# Antibody Fv mutants against a Shewanella SpoIIAA family protein

The target is a SpoIIAA family protein from Shewanella.

Target sequence: MVSFNQQGINCTVSGCLDQEAVRSLWNGRSSILDPDTAFLWLSEIEYCDSAGVAFLLELVSTFAAKGASLKLVSPSEQLKKFIILYDLNDFFIEEAK

Starting Fv, numbered sequentially along each chain: VH: EVQLVESGGGLVQPKGSLKLSCAASGFTFSSLGMNWVRQAPGKGLEWVARITVKDGGYVTYYADSVKDRFTISRDDSQSMLYLQMNNLKTEDTAMYYCVRTNFDYWGQGTSVTVSS VL: DIQMTQSPASLSASVGETVTITCRASGNIKSELAWFQQKQGKSPQLLVYNAGYLADGVPSRFSGSGSGTQYSLKINSLQPEDFGSYYCQHMYNYLFTFGGGTKLEIK

This is the structural model for those sequences.
Amino acid sequence: MVSFNQQGINCTVSGCLDQEAVRSLWNGRSSILDPDTAFLWLSEIEYCDSAGVAFLLELVSTFAAKGASLKLVSPSEQLKKFIILYDLNDFFIEEAK
Amino acid sequence: EVQLVESGGGLVQPKGSLKLSCAASGFTFSSLGMNWVRQAPGKGLEWVARITVKDGGYVTYYADSVKDRFTISRDDSQSMLYLQMNNLKTEDTAMYYCVRTNFDYWGQGTSVTVSS
Amino acid sequence: DIQMTQSPASLSASVGETVTITCRASGNIKSELAWFQQKQGKSPQLLVYNAGYLADGVPSRFSGSGSGTQYSLKINSLQPEDFGSYYCQHMYNYLFTFGGGTKLEIK
Repeated sequence: MVSFNQQGINCTVSGCLDQEAVRSLWNGRSSILDPDTAFLWLSEIEYCDSAGVAFLLELVSTFAAKGASLKLVSPSEQLKKFIILYDLNDFFIEEAK
Repeated sequence: EVQLVESGGGLVQPKGSLKLSCAASGFTFSSLGMNWVRQAPGKGLEWVARITVKDGGYVTYYADSVKDRFTISRDDSQSMLYLQMNNLKTEDTAMYYCVRTNFDYWGQGTSVTVSS
Repeated sequence: DIQMTQSPASLSASVGETVTITCRASGNIKSELAWFQQKQGKSPQLLVYNAGYLADGVPSRFSGSGSGTQYSLKINSLQPEDFGSYYCQHMYNYLFTFGGGTKLEIK
């Protein structure tokens, strides 16, 4: 089960963001995040597949289309491997080293 | 290209009123929440107020120091942010900044002086 | 409300030195903390968001760290343009409280 926990301008995603979760979320996707959300925190995602990544990028695109900048931050270790494999680093923000 | 330009500052007596404006350009203003932040001379930063977007119900938030005296509002059709300041006190003397939702862009500020 | 205690209030350092500024929150802010730089006579600029993520265009000599109630900003190999004031701010709720600031001066 995937969940979204809104806290101020931050929202934390937790659980499993997979094809089944995306299917159930798709029709309501414009209402999942408060419209004023600035940061989507990904460290609590236990599992994410290609449908889940596509869903996250769709949220970023939706915010960009309205002129907002939704930042995807702190991807989990499992998600980082997916990001590297498919060369998606430009869509996710890492800590400075 | 993002620009936030504050105006409306000036000298005002205690218990007076003043309305600050912020003209926004270079982004879709109606899609982003906005803040006011102030800085008293020689002092640090103090967040003052926030207003969300239309789709979120234009919800407003205020620091305790200004509650019931200040009103934040916006006009999305003109890309304008406002701060109505009533019952002004000398401690309200500061540079007032217009600031975007995630604090990534700040205007240059408008100066407010509350003095007898 | 969550209070932010920033230290030191002022700091003198030479170009090339490494400095660390700290911020303590009165309650757990779950890494929802930002750092700002303000040069004399200028508006503040965002350096770090969510404790450790650099804003666009910020040099990698800046780094943020911390969790819970304790946070730090580290500036490696100070450059002349780094002198000024630094502020932390929590973003944990809609009240966005700032720390008291740290003035970084050239020695």

None of these antibodies has been made or tested; all structures and binding effects are predictions.

## 1. VH T101K

VH Thr101, in CDR-H3, hydrogen-bonds to Asp36 in a target loop. After T101K, the predicted affinity for the target is lower. The mutant has no reliable pose, so contacts cannot explain why lysine fares poorly near an acidic residue. The starting Fv remains the parent sequence.

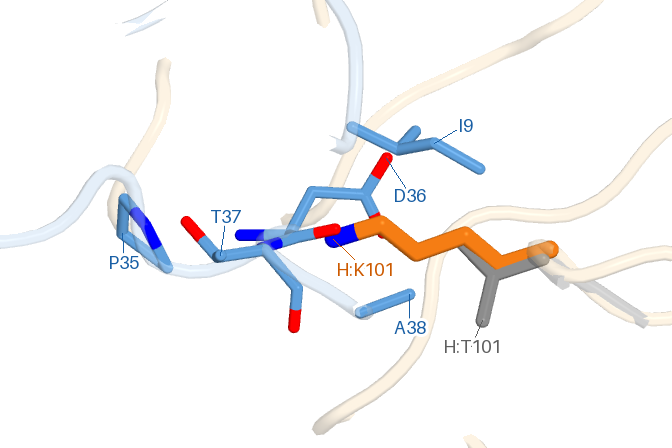
VH T101K overlaid on the parent pose near target Asp36, Thr37 and Ala38, with the old side chain gray, the new one orange and target residues blue. Throughout, dashed lines are the polar contacts of just the one model drawn; some don't hold up in repeat predictions, and the text doesn't count them.

## 2. VH T101K and VL E32Q

The same change at VH Thr101, the partner of target Asp36, is paired with one at VL Glu32 in CDR-L1, which touches and hydrogen-bonds to target Asn10. If T101K and E32Q are introduced together, the predicted verdict for binding is a large improvement. This mutant becomes the parent sequence.

VH Lys101 hydrogen-bonds to the backbone of target Thr37 and Ser69 and rests against Ala38. VL Gln32 keeps the Asn10 contacts and adds target Trp41. VL Met91 and Tyr94 now reach target Ile9, and Tyr94 also bonds to target Asp36. Removing a charge beside the tryptophan may let the interface settle in a way that accommodates the lysine, although E32Q alone is untested.

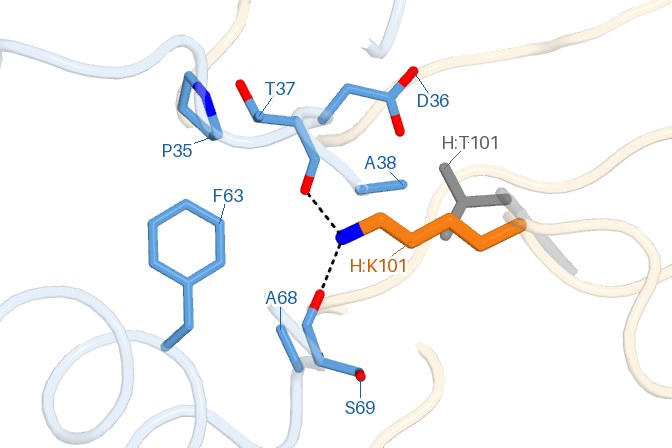
VH T101K with target Asp36, Thr37, Ala38 and Ser69.

## 3. VL N93S

VL Asn93, in CDR-L3, only grazes target Gln7. With N93S in place, predicted binding falls sharply, and the change is dropped.

VL Ser93 makes marginal contact with target Gln7 and Gly8. Elsewhere, VH Lys101 trades the backbone of target Ser69 for that of Asp36, and VL Tyr53 gains a bond to the target Glu95 backbone. VL Leu54 and Tyr94 lose target Ala96 and Ile9, respectively. These scattered shifts do not clearly explain so large a loss.

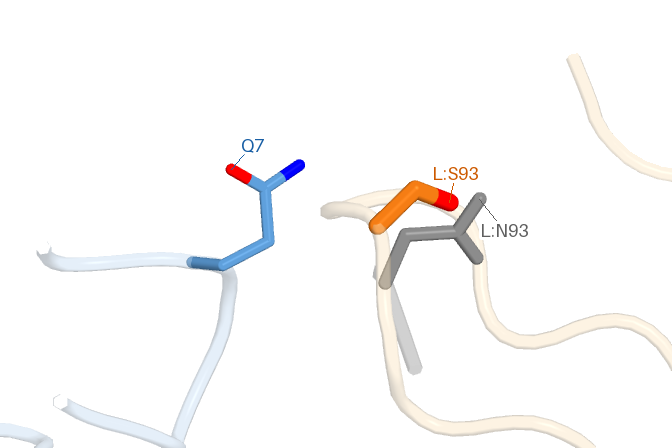
VL N93S beside target Gln7.

## 4. VL Y53T

VL Tyr53, in CDR-L2, lies against target Val73, Ile93, Glu94 and Glu95, and hydrogen-bonds to both the side chain and backbone of Ser74. After Y53T, the computed affinity is much lower, so the parent sequence stands.

The model cannot place this mutant with confidence. Threonine retains a hydroxyl but is probably too short to cover the patch and reach target Ser74.

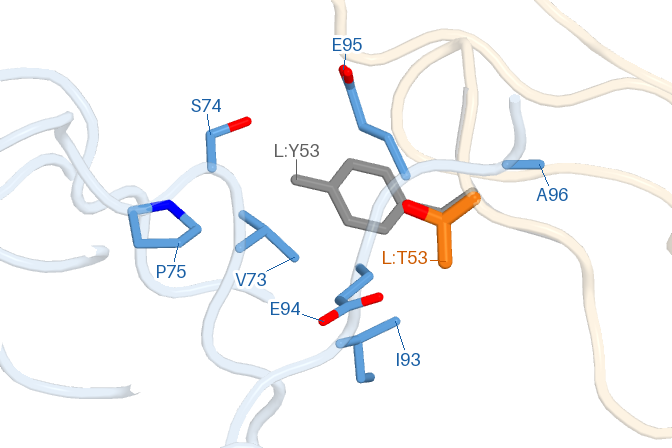
VL Y53T overlaid on the parent pose near target Val73, Ser74 and Ile93 to Ala96.

## 5. VH R50K

VH Arg50, in CDR-H2, forms a salt bridge with target Asp36. If R50K is introduced, the expected verdict for binding is severe impairment, and arginine stays.

No dependable pose emerges. Since lysine preserves the charge, the site probably relies on the reach of arginine and its flat guanidinium group, which can offer a carboxylate several hydrogen bonds.

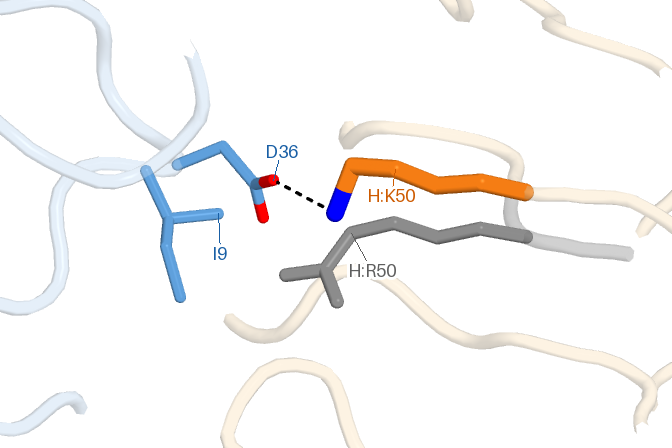
VH R50K with target Ile9 and Asp36.

## 6. VH T52N

VH Thr52, in CDR-H2, sits against target Asp36. With T52N in place, predicted binding stays about level, and the parent sequence is retained.

VH Asn52 keeps that contact and adds a hydrogen bond to target Asp34, while VL Ser31 loses touch with target Trp41. The two effects may cancel, or the new bond may simply replace one to water.

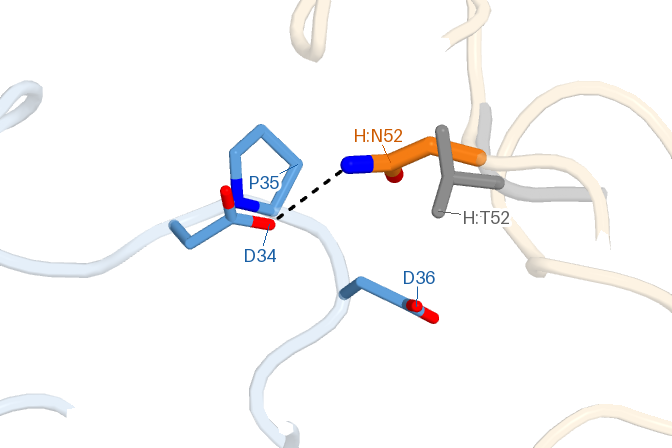
VH T52N beside target Asp34, Pro35 and Asp36.

## 7. VH V53T and VL Y53T

VH Val53, in CDR-H2, contacts target Pro35, while VL Tyr53 covers the patch around target Val73 and Ser74. After V53T and Y53T, the modelled affinity is much lower. Neither change is kept.

The pose is too uncertain to assign contacts. VL Y53T is already damaging alone and could account for the result, leaving the effect of a polar group beside target Pro35 unresolved.

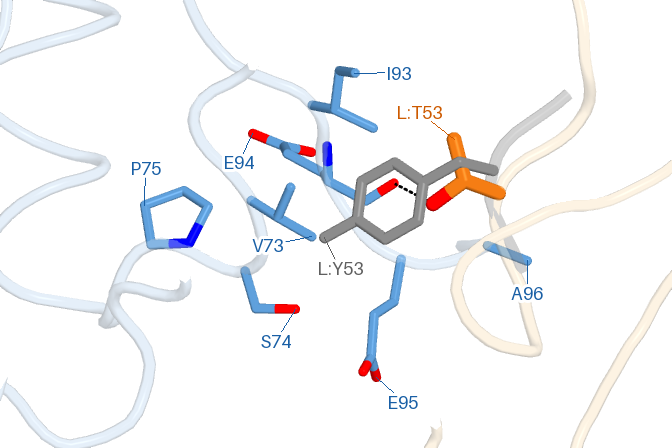
VL Y53T with target Val73, Ser74 and Ile93 to Ala96.

## 8. VH G56F and VL Y53L

VH Gly56, in CDR-H2, scarcely reaches target Pro35; VL Tyr53 bonds to target Ser74 and contacts Val73 and Ile93 to Glu95. If G56F and Y53L are introduced, the predicted verdict is a large impairment of binding. The parent sequence is unchanged.

VH Phe56 settles against target Asp34 and Pro35, but VL Leu53 retains only target Val73. VL Gly52 and Leu54 also lose their hold on target Ala96. The thinner CDR-L2 interface is the likely cause, though the two changes are not separated here.

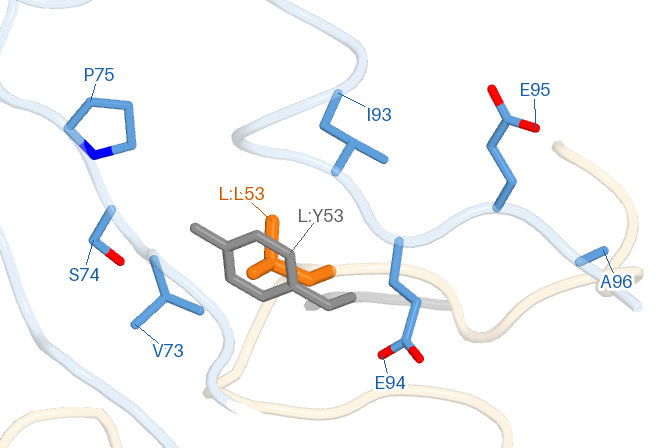
VL Y53L with target Val73, Ser74 and Ile93 to Ala96.

## 9. VH K101P

VH Lys101 bonds to the backbone of target Thr37 and Ser69 and touches Ala38. With K101P in place, computed binding falls steeply, so lysine is retained.

VH Pro101 only brushes target Ile9 and Asp36. Packing also disappears between VH Thr52 and target Asp36, VL Leu54 and target Ala96, and VL Tyr94 and target Ile9. Proline cannot donate hydrogen bonds and may reshape CDR-H3, either of which could explain the loss.

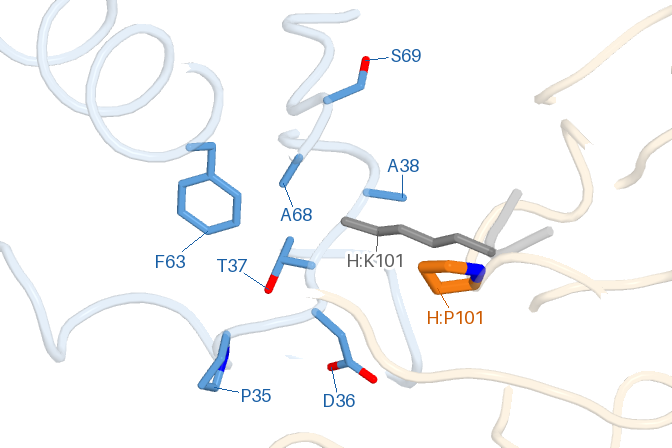
VH K101P with target Asp36, Thr37, Ala38 and Ser69.

## 10. VL N50Y

VL Asn50, in CDR-L2, lies against the target strand residues Phe39 and Trp41. After N50Y, the predicted affinity is far lower, and the change is discarded.

There is no trustworthy pose to inspect. Although aromatic rings often pair well, tyrosine may be too bulky for the space that asparagine occupies.

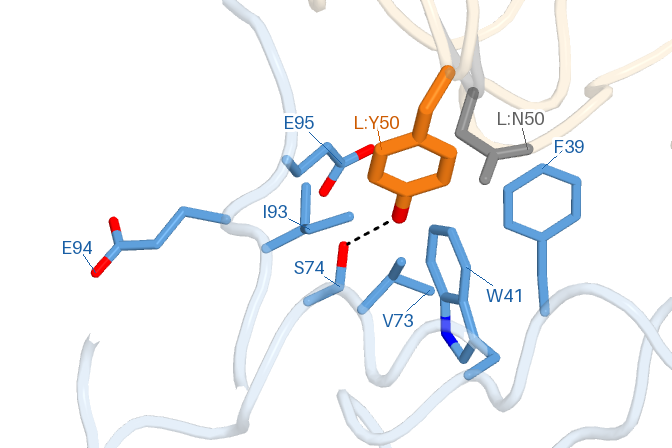
VL N50Y with target Phe39, Trp41 and Val73.

## 11. VL Y53F

This change removes only the hydroxyl of VL Tyr53, the residue that bonds to target Ser74 and spans Val73 and Ile93 to Glu95. If Y53F is introduced, the computed verdict for binding is impairment. Tyrosine stays.

VL Phe53 still touches target Glu94 and Glu95 but loses Ser74, Val73 and Ile93, and VL Leu54 loses target Ala96. The hydroxyl appears to hold the ring in position. The penalty is milder than with threonine, suggesting that the ring also contributes.

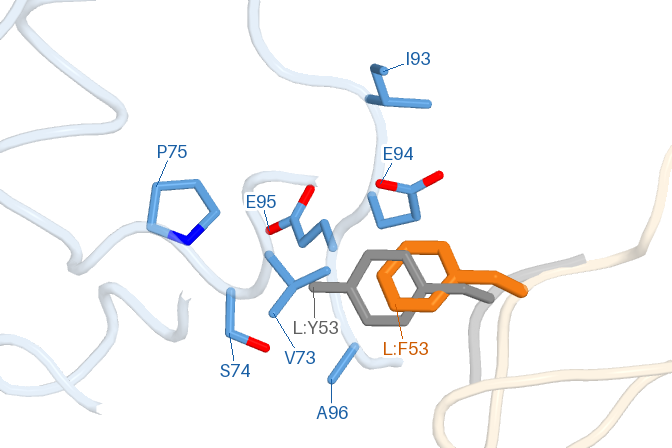
VL Y53F with target Val73, Ser74 and Ile93 to Ala96.

## 12. VH S31R and VL Y92T

VH Ser31, in CDR-H1, touches the target helix residue Lys66 and bonds to its backbone. VL Tyr92, in CDR-L3, rests on target Gln7. With S31R and Y92T in place, predicted binding falls a long way, and both are dropped.

The complex is not modelled reliably. Arginine might crowd or repel target Lys66, and threonine might lose the packing on Gln7, but neither change can be singled out.

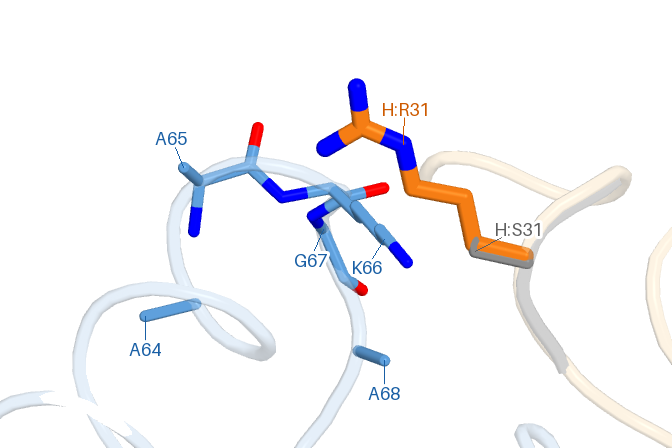
VH S31R overlaid on the parent pose near target Ala65, Lys66 and Gly67.

## 13. VH N102V

VH Asn102, in CDR-H3, contacts target Phe39. After N102V, the predicted affinity for the target is higher. This mutant, which also carries VH T101K and VL E32Q, becomes the parent sequence.

VH Val102 sits against the same ring, while VH Lys101 gives up its bond to target Ser69. The gain probably reflects a better chemical match: valine can cover phenylalanine without the cost of stripping water from an amide.

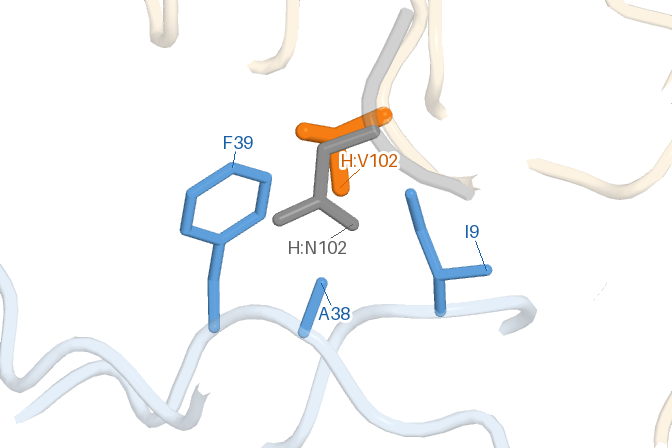
VH N102V with target Ile9, Ala38 and Phe39.

## 14. VH T52N and VL N93S

VH Thr52 touches target Asp36, and VL Asn93 skims target Gln7 and Gly8. If T52N and N93S are introduced, the expected verdict for binding is essentially no change. Neither is carried forward.

VH Asn52 again keeps target Asp36 and bonds to Asp34. VL Ser93 remains peripheral, and VL Tyr53 gains a bond to the target Glu94 backbone. The earlier penalty for N93S does not recur, so it seems to depend on the surrounding sequence.

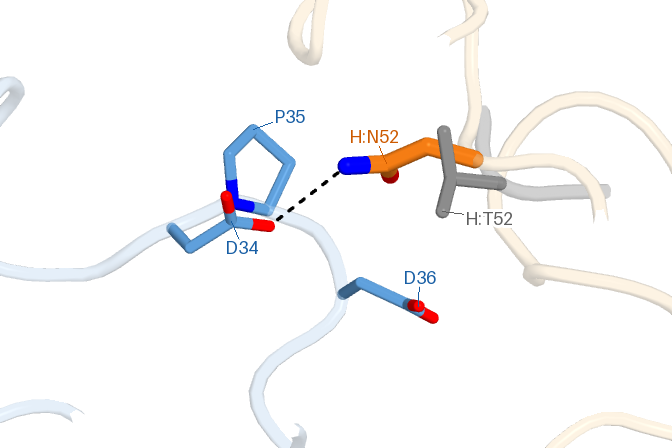
VH T52N with target Asp34, Pro35 and Asp36.

## 15. VL M91Q

VL Met91, in CDR-L3, leans on target Ile9 and uses its own backbone to hydrogen-bond to target Asn10. With M91Q in place, modelled binding stays roughly level, and the parent sequence keeps methionine.

VL Gln91 preserves the backbone bond but loses target Ile9. That contact may be dispensable because VL Tyr94 and Phe96 also cover the isoleucine.

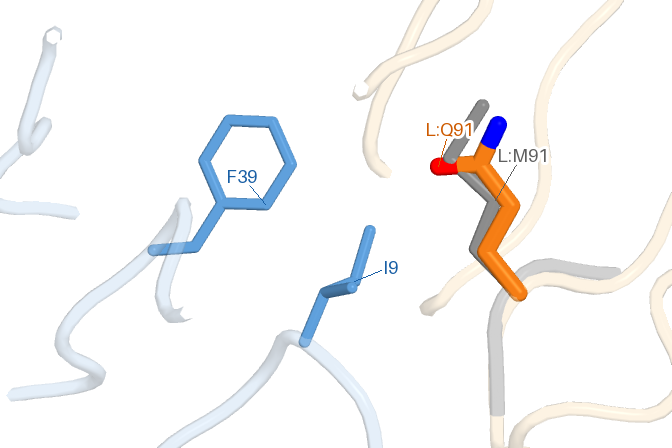
VL M91Q with target Ile9 and Phe39.

## 16. VL Y53K and VL Y94F

VL Tyr53 occupies the patch around target Ser74. VL Tyr94, in CDR-L3, lies over target Gly8 and Ile9 and hydrogen-bonds to Asp36. After Y53K and Y94F, the computed affinity is much lower, so neither is adopted.

The mutant's binding mode is uncertain. Lysine lacks the ring that VL position 53 seems to need, and phenylalanine lacks a hydroxyl for target Asp36. Either or both could be responsible.

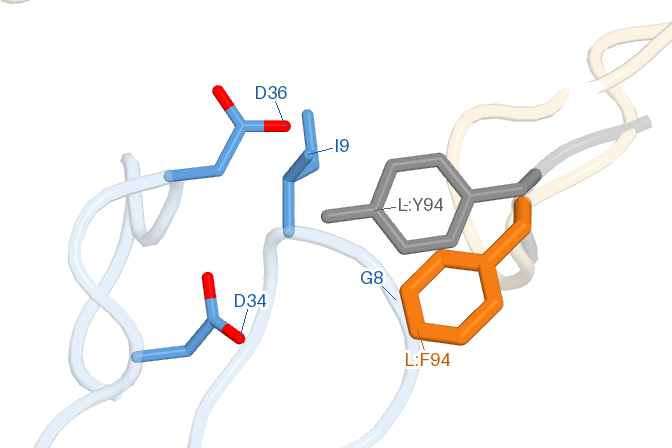
VL Y94F overlaid on the parent pose near target Gly8, Ile9, Asp34 and Asp36.

## Final sequence and target preferences

The best design is mutant 13, with VH T101K, VH N102V and VL E32Q. It has a confidently modelled interface and is predicted to bind far better than the starting Fv.

Final Fv: VH: EVQLVESGGGLVQPKGSLKLSCAASGFTFSSLGMNWVRQAPGKGLEWVARITVKDGGYVTYYADSVKDRFTISRDDSQSMLYLQMNNLKTEDTAMYYCVRKVFDYWGQGTSVTVSS VL: DIQMTQSPASLSASVGETVTITCRASGNIKSQLAWFQQKQGKSPQLLVYNAGYLADGVPSRFSGSGSGTQYSLKINSLQPEDFGSYYCQHMYNYLFTFGGGTKLEIK

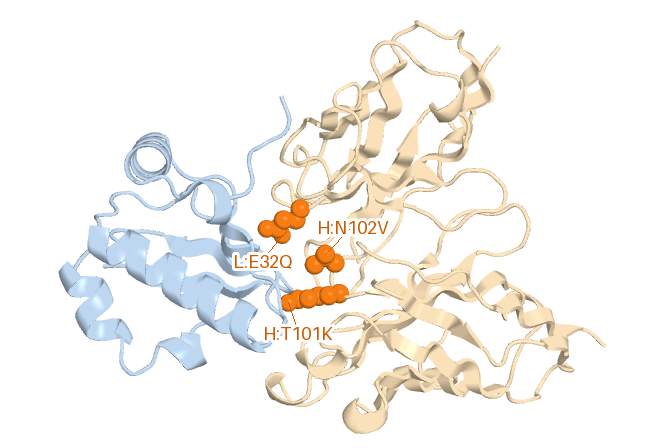
The final complex, with the target pale blue, the Fv pale orange and the side chains that differ from the start as orange spheres.

Around the target's Asp36 loop, the predictions favor long, basic hydrogen-bond donors: VH Arg50 for the salt bridge and VH Lys101 for the neighboring backbone. The lysine is favored alongside neutral VL Gln32, which meets target Asn10 and Trp41, but not with the original glutamate. Target Phe39 suits compact partners, with hydrophobic valine at VH 102 and asparagine retained at VL 50. The patch around target Val73 and Ser74 favors VL Tyr53, apparently for both its ring and its hydroxyl.

VH 52 tolerates asparagine and VL 91 tolerates glutamine, while serine at VL 93 depends on context. VH Ser31 and VL Tyr92 and Tyr94 are reasonable to preserve, though the evidence comes only from paired changes. The predictions argue against lysine at VH 50, proline at VH 101, bulky tyrosine at VL 50, and giving up either the ring or the hydroxyl at VL 53.